Mutations at the interface of a nanobody with a DUF6566 domain-containing protein

Target, a DUF6566 domain-containing protein from Burkholderiaceae: MKTIRYRGYDIQPDCPYFDDIRRWGVRCLIRRSGHDGPQPEPATSQEFFGTEQEAIAAGIECARAMIDGHLDRGTGALVNLERF

Starting nanobody (VHH, 124 residues): QVQLVESGGGLVQTGDSLRLSCAASGRPISDYTMGWFRQAPGKERELVAAIYRDFGFIYYADFAKGRFTISRDNAKNMLYLRMSSLKPEDTAVYYCAASRENLGRSSLSNKVYWGQGTQVTVSS

Structure prediction before any mutation:
């Protein structure tokens, strides 16, 4: 799956498929670019989509919002990636 | 194997709220995808809501969105369904379900464990 670079972070789509409801969940993994650091932080949403592409797009937007919140407002869980 | 017992059903009026409980025993519910299904007379059993084992995703059927909330308490081994703004069409037997995989029915490796159900009746 293609990794997207955004504001010093790498965003890797990781959307699961749920075969009982035939839907894709919204999930991305966020890492500091160029670091072999700690476990990545997930970005998730409670939305489901009928196609993988829709879920990936939603996950990237969720991850970008999380990165923006961290960098612009100091909020959220991405502080965990700064420990190393 | 996990055993499931539902409770909290009853007769209520349109617009009321009700909380269903599912007591699990034998295995921790954290090992399972957990869900609520309902079946009205003469209709197929349908998924109401699920909490997936994988990453804790929560799914709601369209009719449940905004009105129902699924939750669980792993320490008490309990699953809950809070239903609000109840309508006569919500009248059904509600079942608690558990599976080590998703809640699909066609896989030989995907056994779904069911409770006996609790009746919810919503009057006009």
């Amino acid at each position: 799956m293609k990794t997207i670079r955004y504001r010093g972070y790498d965003i890797q789509p990781d959307c699961p498929y749920f075969d009982d409801i035939r839907r894709w969940g919204v999930r991305c993994l966020i890492r500091r670019s160029g670091h072999d650091g700690p476990q990545p932080e997930p970005a998730t949403s409670q939305e489901f989509f009928g196609t993988e592409q829709e879920a990936i797009a939603a996950g990237i937007e969720c991850a970008r919002a999380m990165i923006d919140g961290h960098l612009d407002r100091g909020t959220g869980a991405l502080v965990n990636l700064e420990r190393f | 194997q996990v055993q499931l017992v539902e409770s909290g059903g009853g007769l209520v009026q349109t617009g009321d709220s009700l909380r269903l409980s599912c007591a699990a025993s034998g295995r921790p519910i954290s090992d399972y995808t957990m869900g609520w299904f309902r079946q009205a007379p003469g209709k197929e059993r349908e998924l109401v809501a699920a909490i997936y084992r994988d990453f804790g995703f929560i799914y709601y059927a369209d009719f449940a969105k905004g009105r129902f909330t699924i939750s669980r308490d792993n320490a008490k081994n309990m699953l809950y369904l809070r239903m609000s703004s109840l309508k006569p069409e919500d009248t059904a037997v509600y079942y608690c379900a558990a599976s080590r995989e998703n809640l699909g029915r066609s896989s030989l490796s995907n056994k779904v464990y069911w409770g006996q159900g609790t009746q919810v009746t919503v009057s006009s």

The target site comprised loop residues Asp14, Pro16, Phe18, Asp19, Asp20, Ile21, Arg23, Gly25, Gln46 and Phe48, and strand residues Val26, Arg27 and Ser45. The starting nanobody met it through Tyr52, Phe55, Phe57 and Tyr59 in CDR2, and Asn102 and Leu103 in CDR3. Numbering ran sequentially along each chain, without an antibody scheme; every residue named below with a number above 50 belongs to the nanobody, and the rest to the target. All structures and binding changes were computed, and none was measured experimentally. Each candidate was made from the current lead, initially the starting nanobody, and compared with it.

1. Phe55Asp with Gly104Phe was predicted to impair binding severely. Phe55 had rested against target Pro16 and Arg27, while Gly104 in CDR3 only grazed Asp20. The candidate could not be placed reliably on the target, so either the lost ring or the added bulk could have been responsible.

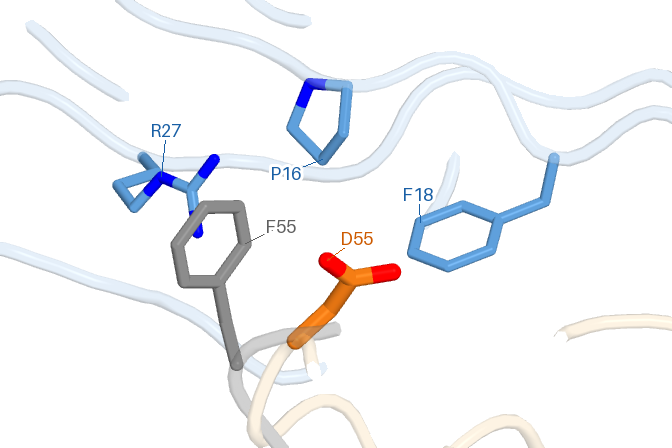
Phe55Asp near target Pro16, Phe18 and Arg27, with the old side chain in gray, the new one in orange and target residues in blue. Only one of the repeated predictions is pictured each time, with dashes for its possible hydrogen bonds; the text goes by what most predictions agree on, which may be fewer bonds.

2. Tyr52Met gave a far poorer predicted binder. Tyr52 had lain against target Phe18 and Asp20 and hydrogen-bonded to the latter. With methionine no dependable binding mode emerged, perhaps because its flexible chain offered neither a flat ring nor a hydroxyl.

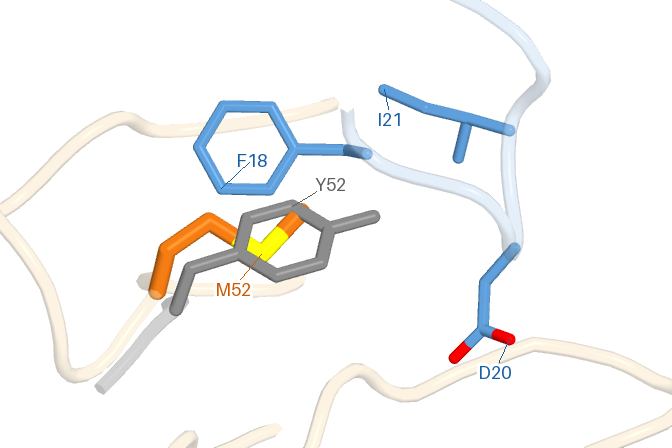
Tyr52Met near target Phe18, Asp20 and Ile21.

3. Gly104Ser scored about level with the current lead and was not kept. Serine made fuller contact with target Asp20 than glycine had, but nanobody Asn102 lost touch with Phe18. A small side chain appeared to be tolerated here without benefit.

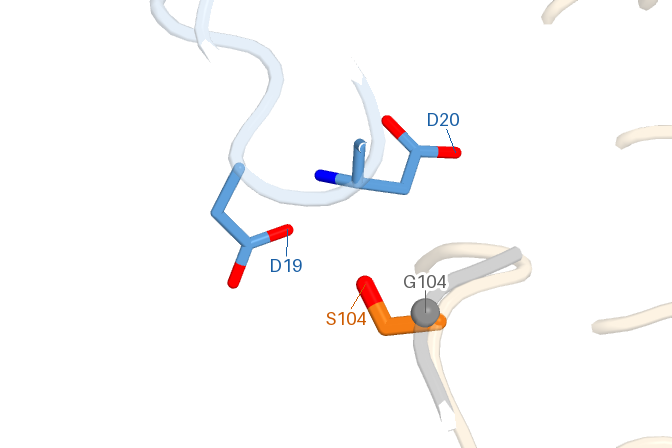
Gly104Ser near target Asp19 and Asp20.

4. With Phe55Gly and Phe57Glu, the modelled interface deteriorated sharply. Phe57 had covered target Pro16, Phe18, Gly25, Val26 and Phe48, with Phe55 also against Pro16. Removing both rings left the complex poorly defined, probably through loss of nonpolar contact, although their contributions could not be separated.

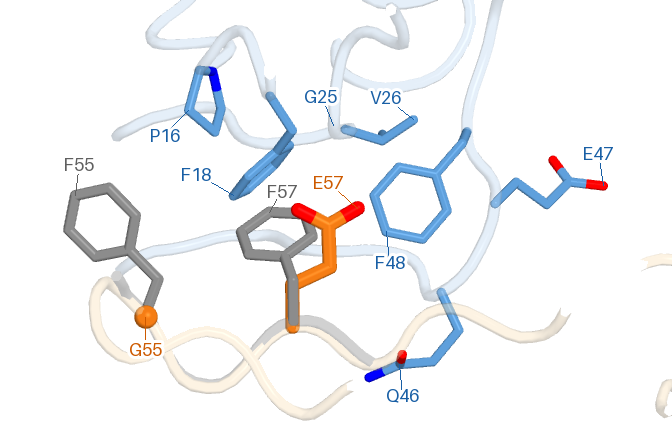
Phe57Glu and Phe55Gly, superposed on the earlier design's pose, near target Pro16, Phe18, Val26 and Phe48.

5. Ile58Asn with Tyr59Asp scored far below the current lead. Ile58 had only brushed target Gln46 and Phe48, whereas Tyr59 sat against Ile21 and Phe48. No reliable placement was found. A carboxylate would plausibly suit that hydrophobic pair badly, but the mutation at 58 may have contributed.

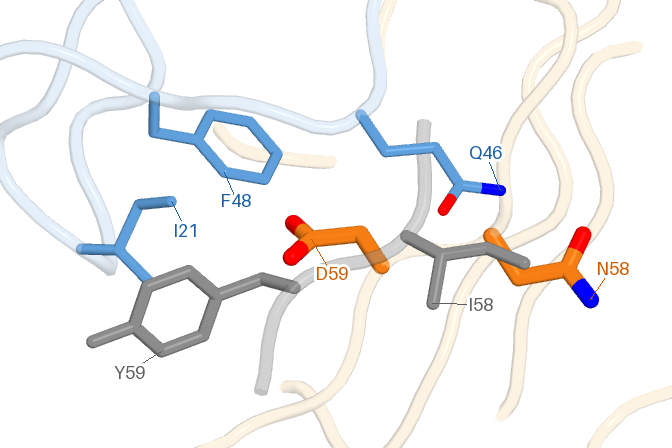
Tyr59Asp and Ile58Asn near target Ile21, Gln46 and Phe48.

6. Tyr59Phe was predicted to improve binding and became the current lead. The ring met target Ile21 and Phe48 as before, so the contacts did not explain the gain. Possibly the hydroxyl had been a liability beside these nonpolar side chains.

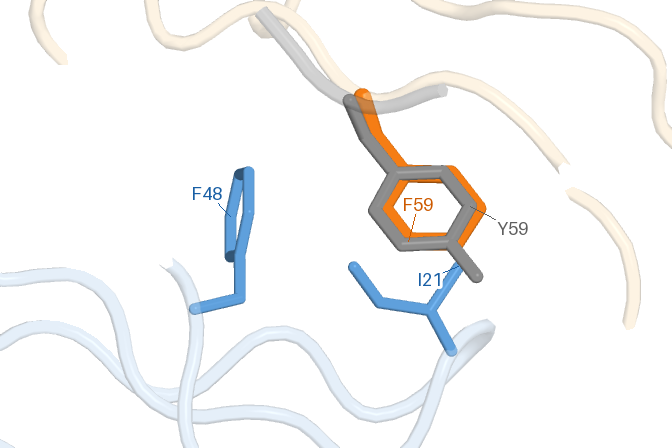
Tyr59Phe near target Ile21 and Phe48.

7. Asp54Leu with Leu103Thr produced a better predicted binder, and both were carried forward alongside Phe59. Asp54 had touched only target Phe18; leucine also reached Pro16, a plausible match for a hydrophobic side chain. Thr103 made no consistent contact, giving up the backbone hydrogen bond from Leu103 to Asp20, and Asn102 disengaged from Asp19 and Asp20. New hydrogen bonds joined Ser107 to Asp19, the Leu108 backbone to Asp20, and the Ile58 backbone to Gln46. Neither mutation could be credited alone.

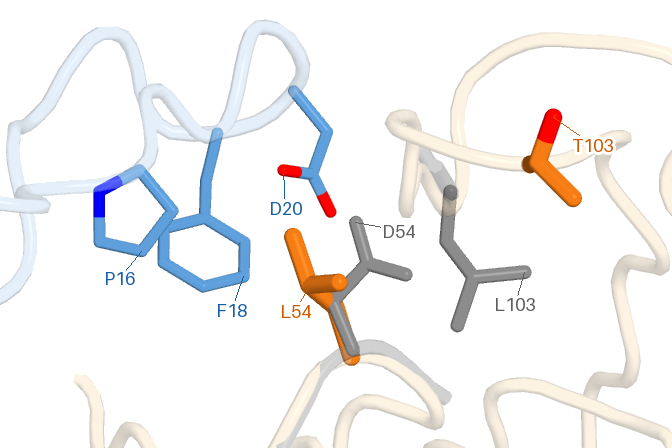
Asp54Leu and Leu103Thr near target Pro16, Phe18 and Asp20.

8. Thr103Phe left predicted binding essentially unchanged and was not adopted. The backbone at 103 regained its hydrogen bond to target Asp20, and Asn102 returned to Asp19 and Asp20. Meanwhile, the Ile58 and Ser107 hydrogen bonds were lost, as was contact between Phe55 and Pro16. CDR3 seemed able to engage the two aspartates in alternative ways.

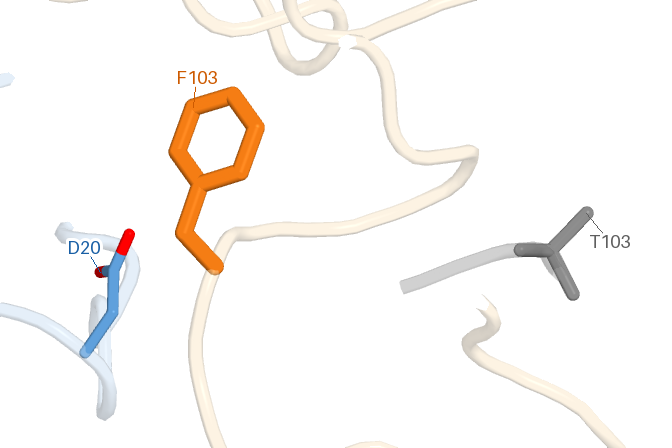
Thr103Phe near target Asp20, with the old binder superposed on the new pose.

9. Tyr52Phe with Ser106Asn scored below the current lead. Phe52 kept the contacts that tyrosine made with target Phe18 and Ile21 in the lead, but lost Asp20 and its hydrogen bond. Position 106 went from skimming Phe18 to having no persistent partner. Leu54 also left Pro16, Ser107 left Asp19, and Ser109 left Asp20. Together with Tyr52Met, this suggested a role for the hydroxyl, though Asn106 may have shared responsibility.

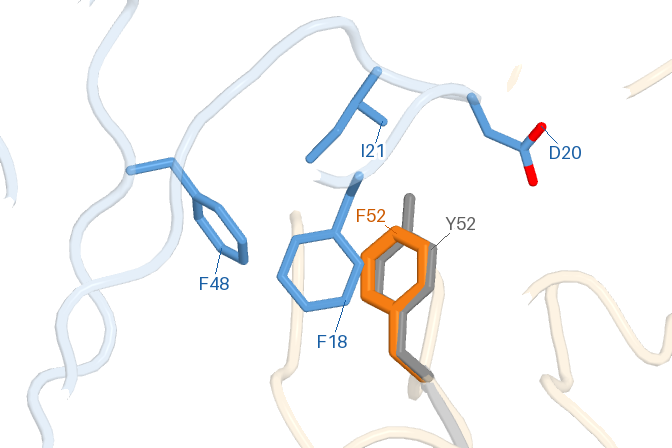
Tyr52Phe near target Phe18, Asp20, Ile21 and Phe48.

10. Phe55Tyr with Thr103Phe made little difference to predicted binding, and the lead was retained. Tyr55 stayed against target Arg27 but no longer met Pro16. Phe103 and Asn102 again engaged the aspartates, while Ser107, Leu108 and Ser109 lost their interactions there. Since Thr103Phe alone had been neutral, tyrosine appeared acceptable at 55, perhaps because it preserved a ring beside the arginine.

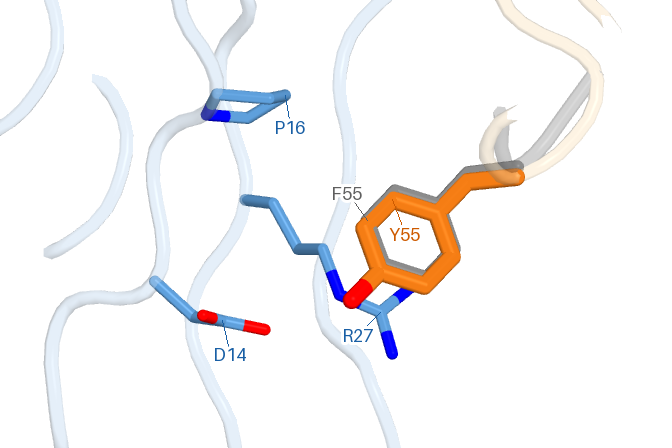
Phe55Tyr near target Asp14, Pro16 and Arg27.

11. Phe57His was a poorer predicted binder than the current lead. Histidine retained target Pro16, Phe18 and Phe48 and hydrogen-bonded to the Val26 backbone, but lost the close packing with Gly25 and Val26. The new bond apparently did not compensate for a smaller, more polar ring.

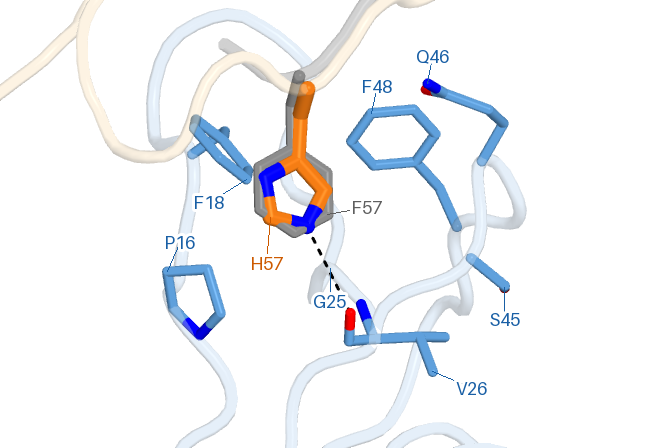
Phe57His near target Pro16, Phe18, Gly25, Val26 and Phe48.

12. Phe57Trp with Ser109Lys was predicted to impair binding markedly. Tryptophan kept all of phenylalanine's partners, added target Thr44 and hydrogen-bonded to the Ser45 backbone. Lys109 touched Asp19 as well as Asp20, and Leu108 settled against Asp20. Phe55 exchanged Pro16 for Pro42 and Thr44, and Tyr52 lost Ile21. The added contacts did not explain the decline; the larger ring may have displaced CDR2, but neither mutation was isolated.

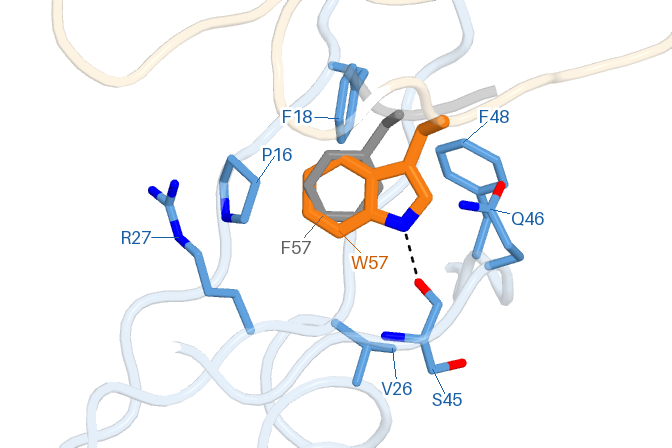
Phe57Trp near target Pro16, Phe18, Val26, Ser45 and Phe48.

13. With Leu54Pro and Arg105Pro, the modelled interface deteriorated. Pro54 held neither target Pro16 nor Phe18, and Pro105 only grazed Asp19, where arginine had formed a salt bridge. Phe55 lost Pro16, and the Ser107 and Leu108 hydrogen bonds disappeared. Either missing side chain, or the backbone restriction imposed by proline, could have accounted for the result.

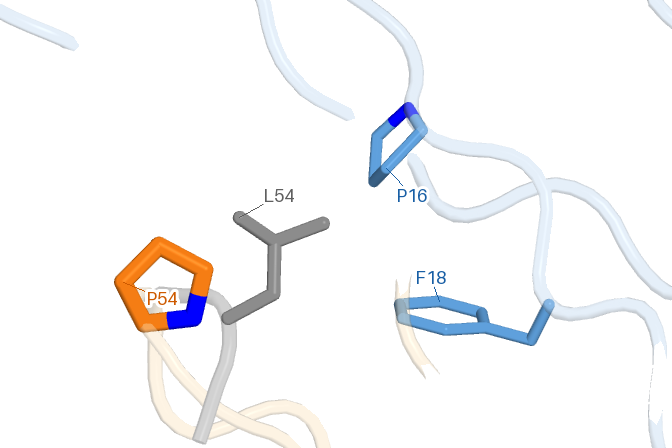
Leu54Pro near target Pro16 and Phe18.

14. Leu108Trp was predicted to impair binding. Leucine had hydrogen-bonded to target Asp20 through its backbone; tryptophan both bonded to and leaned against that residue. However, Ser107 lost its bond to Asp19, Ser109 lost Asp20, and Tyr52 lost Ile21, suggesting that the bulky indole disturbed its neighbors.

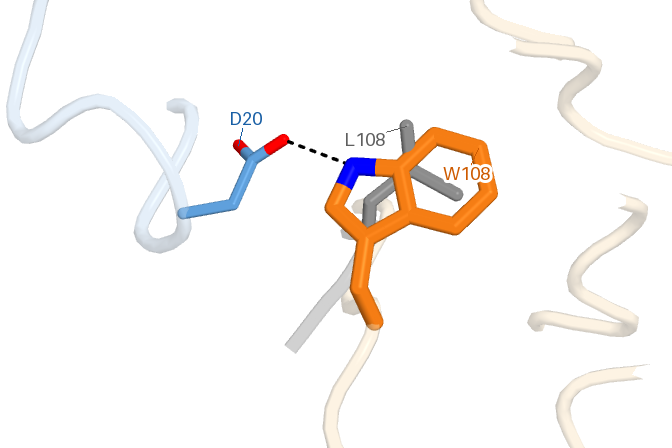
Leu108Trp near target Asp20.

15. Phe57Glu scored far below the current lead. The ring spanning target Pro16, Phe18, Gly25, Val26 and Phe48 was gone, and no credible binding mode remained. This mutation was therefore sufficient without the accompanying Phe55Gly of candidate 4, probably because it put a charge on a largely nonpolar surface.

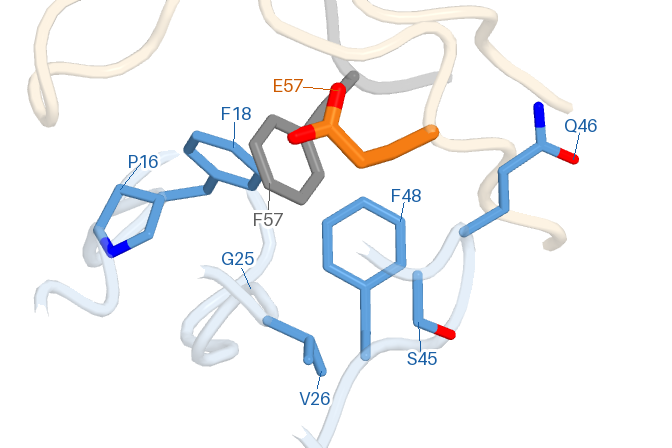
Phe57Glu near target Pro16, Phe18, Gly25, Val26 and Phe48.

16. Phe55Ile yielded a much poorer predicted binder. Phenylalanine had met target Pro16 and Arg27, whereas the isoleucine candidate could not be positioned with confidence. Given the tolerance of tyrosine, hydrophobicity alone seemed insufficient; a flat aromatic face may have been needed against the arginine's guanidinium group.

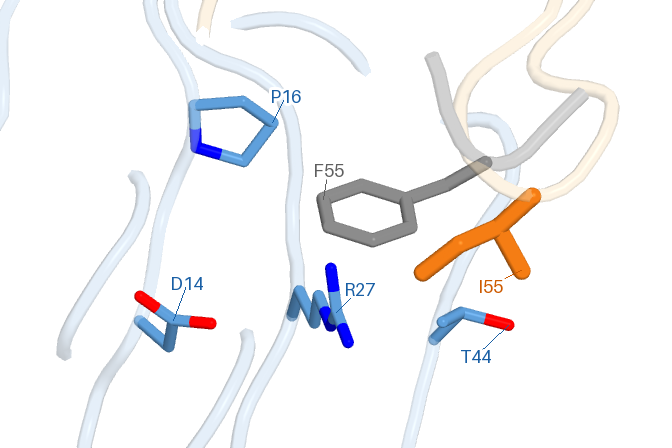
Phe55Ile near target Asp14, Pro16, Arg27 and Thr44.

The best design overall was candidate 7, carrying Asp54Leu, Tyr59Phe and Leu103Thr. It was a far better predicted binder than the starting nanobody, although its modelled interface was only moderately confident.

Final sequence: QVQLVESGGGLVQTGDSLRLSCAASGRPISDYTMGWFRQAPGKERELVAAIYRLFGFIFYADFAKGRFTISRDNAKNMLYLRMSSLKPEDTAVYYCAASRENTGRSSLSNKVYWGQGTQVTVSS

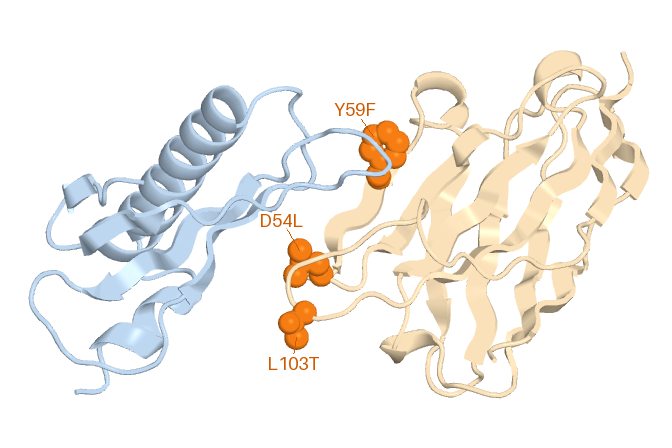
The whole final complex, with the target in pale blue, the nanobody in pale orange and side chains differing from the start as orange spheres.

The predictions favored an interface carried by aromatic CDR2 side chains: tyrosine at 52 between target Phe18, Ile21 and Asp20, phenylalanine or tyrosine at 55 against Arg27, phenylalanine at 57 across the patch formed by Pro16, Phe18 and Phe48, and phenylalanine at 59 against Ile21 and Phe48. Leu54, favored together with Thr103, extended this nonpolar cover. Target Asp19 and Asp20 suited polar CDR3 partners, supplied by Arg105, Ser107 and the Leu108 backbone, though other arrangements scored similarly. The predictions disfavored nonaromatic residues at 52 and 55, histidine or glutamate at 57, and tryptophan at 108. The Trp57–Lys109 and Pro54–Pro105 combinations were also disfavored, and extra contacts alone did not signal better predicted binding.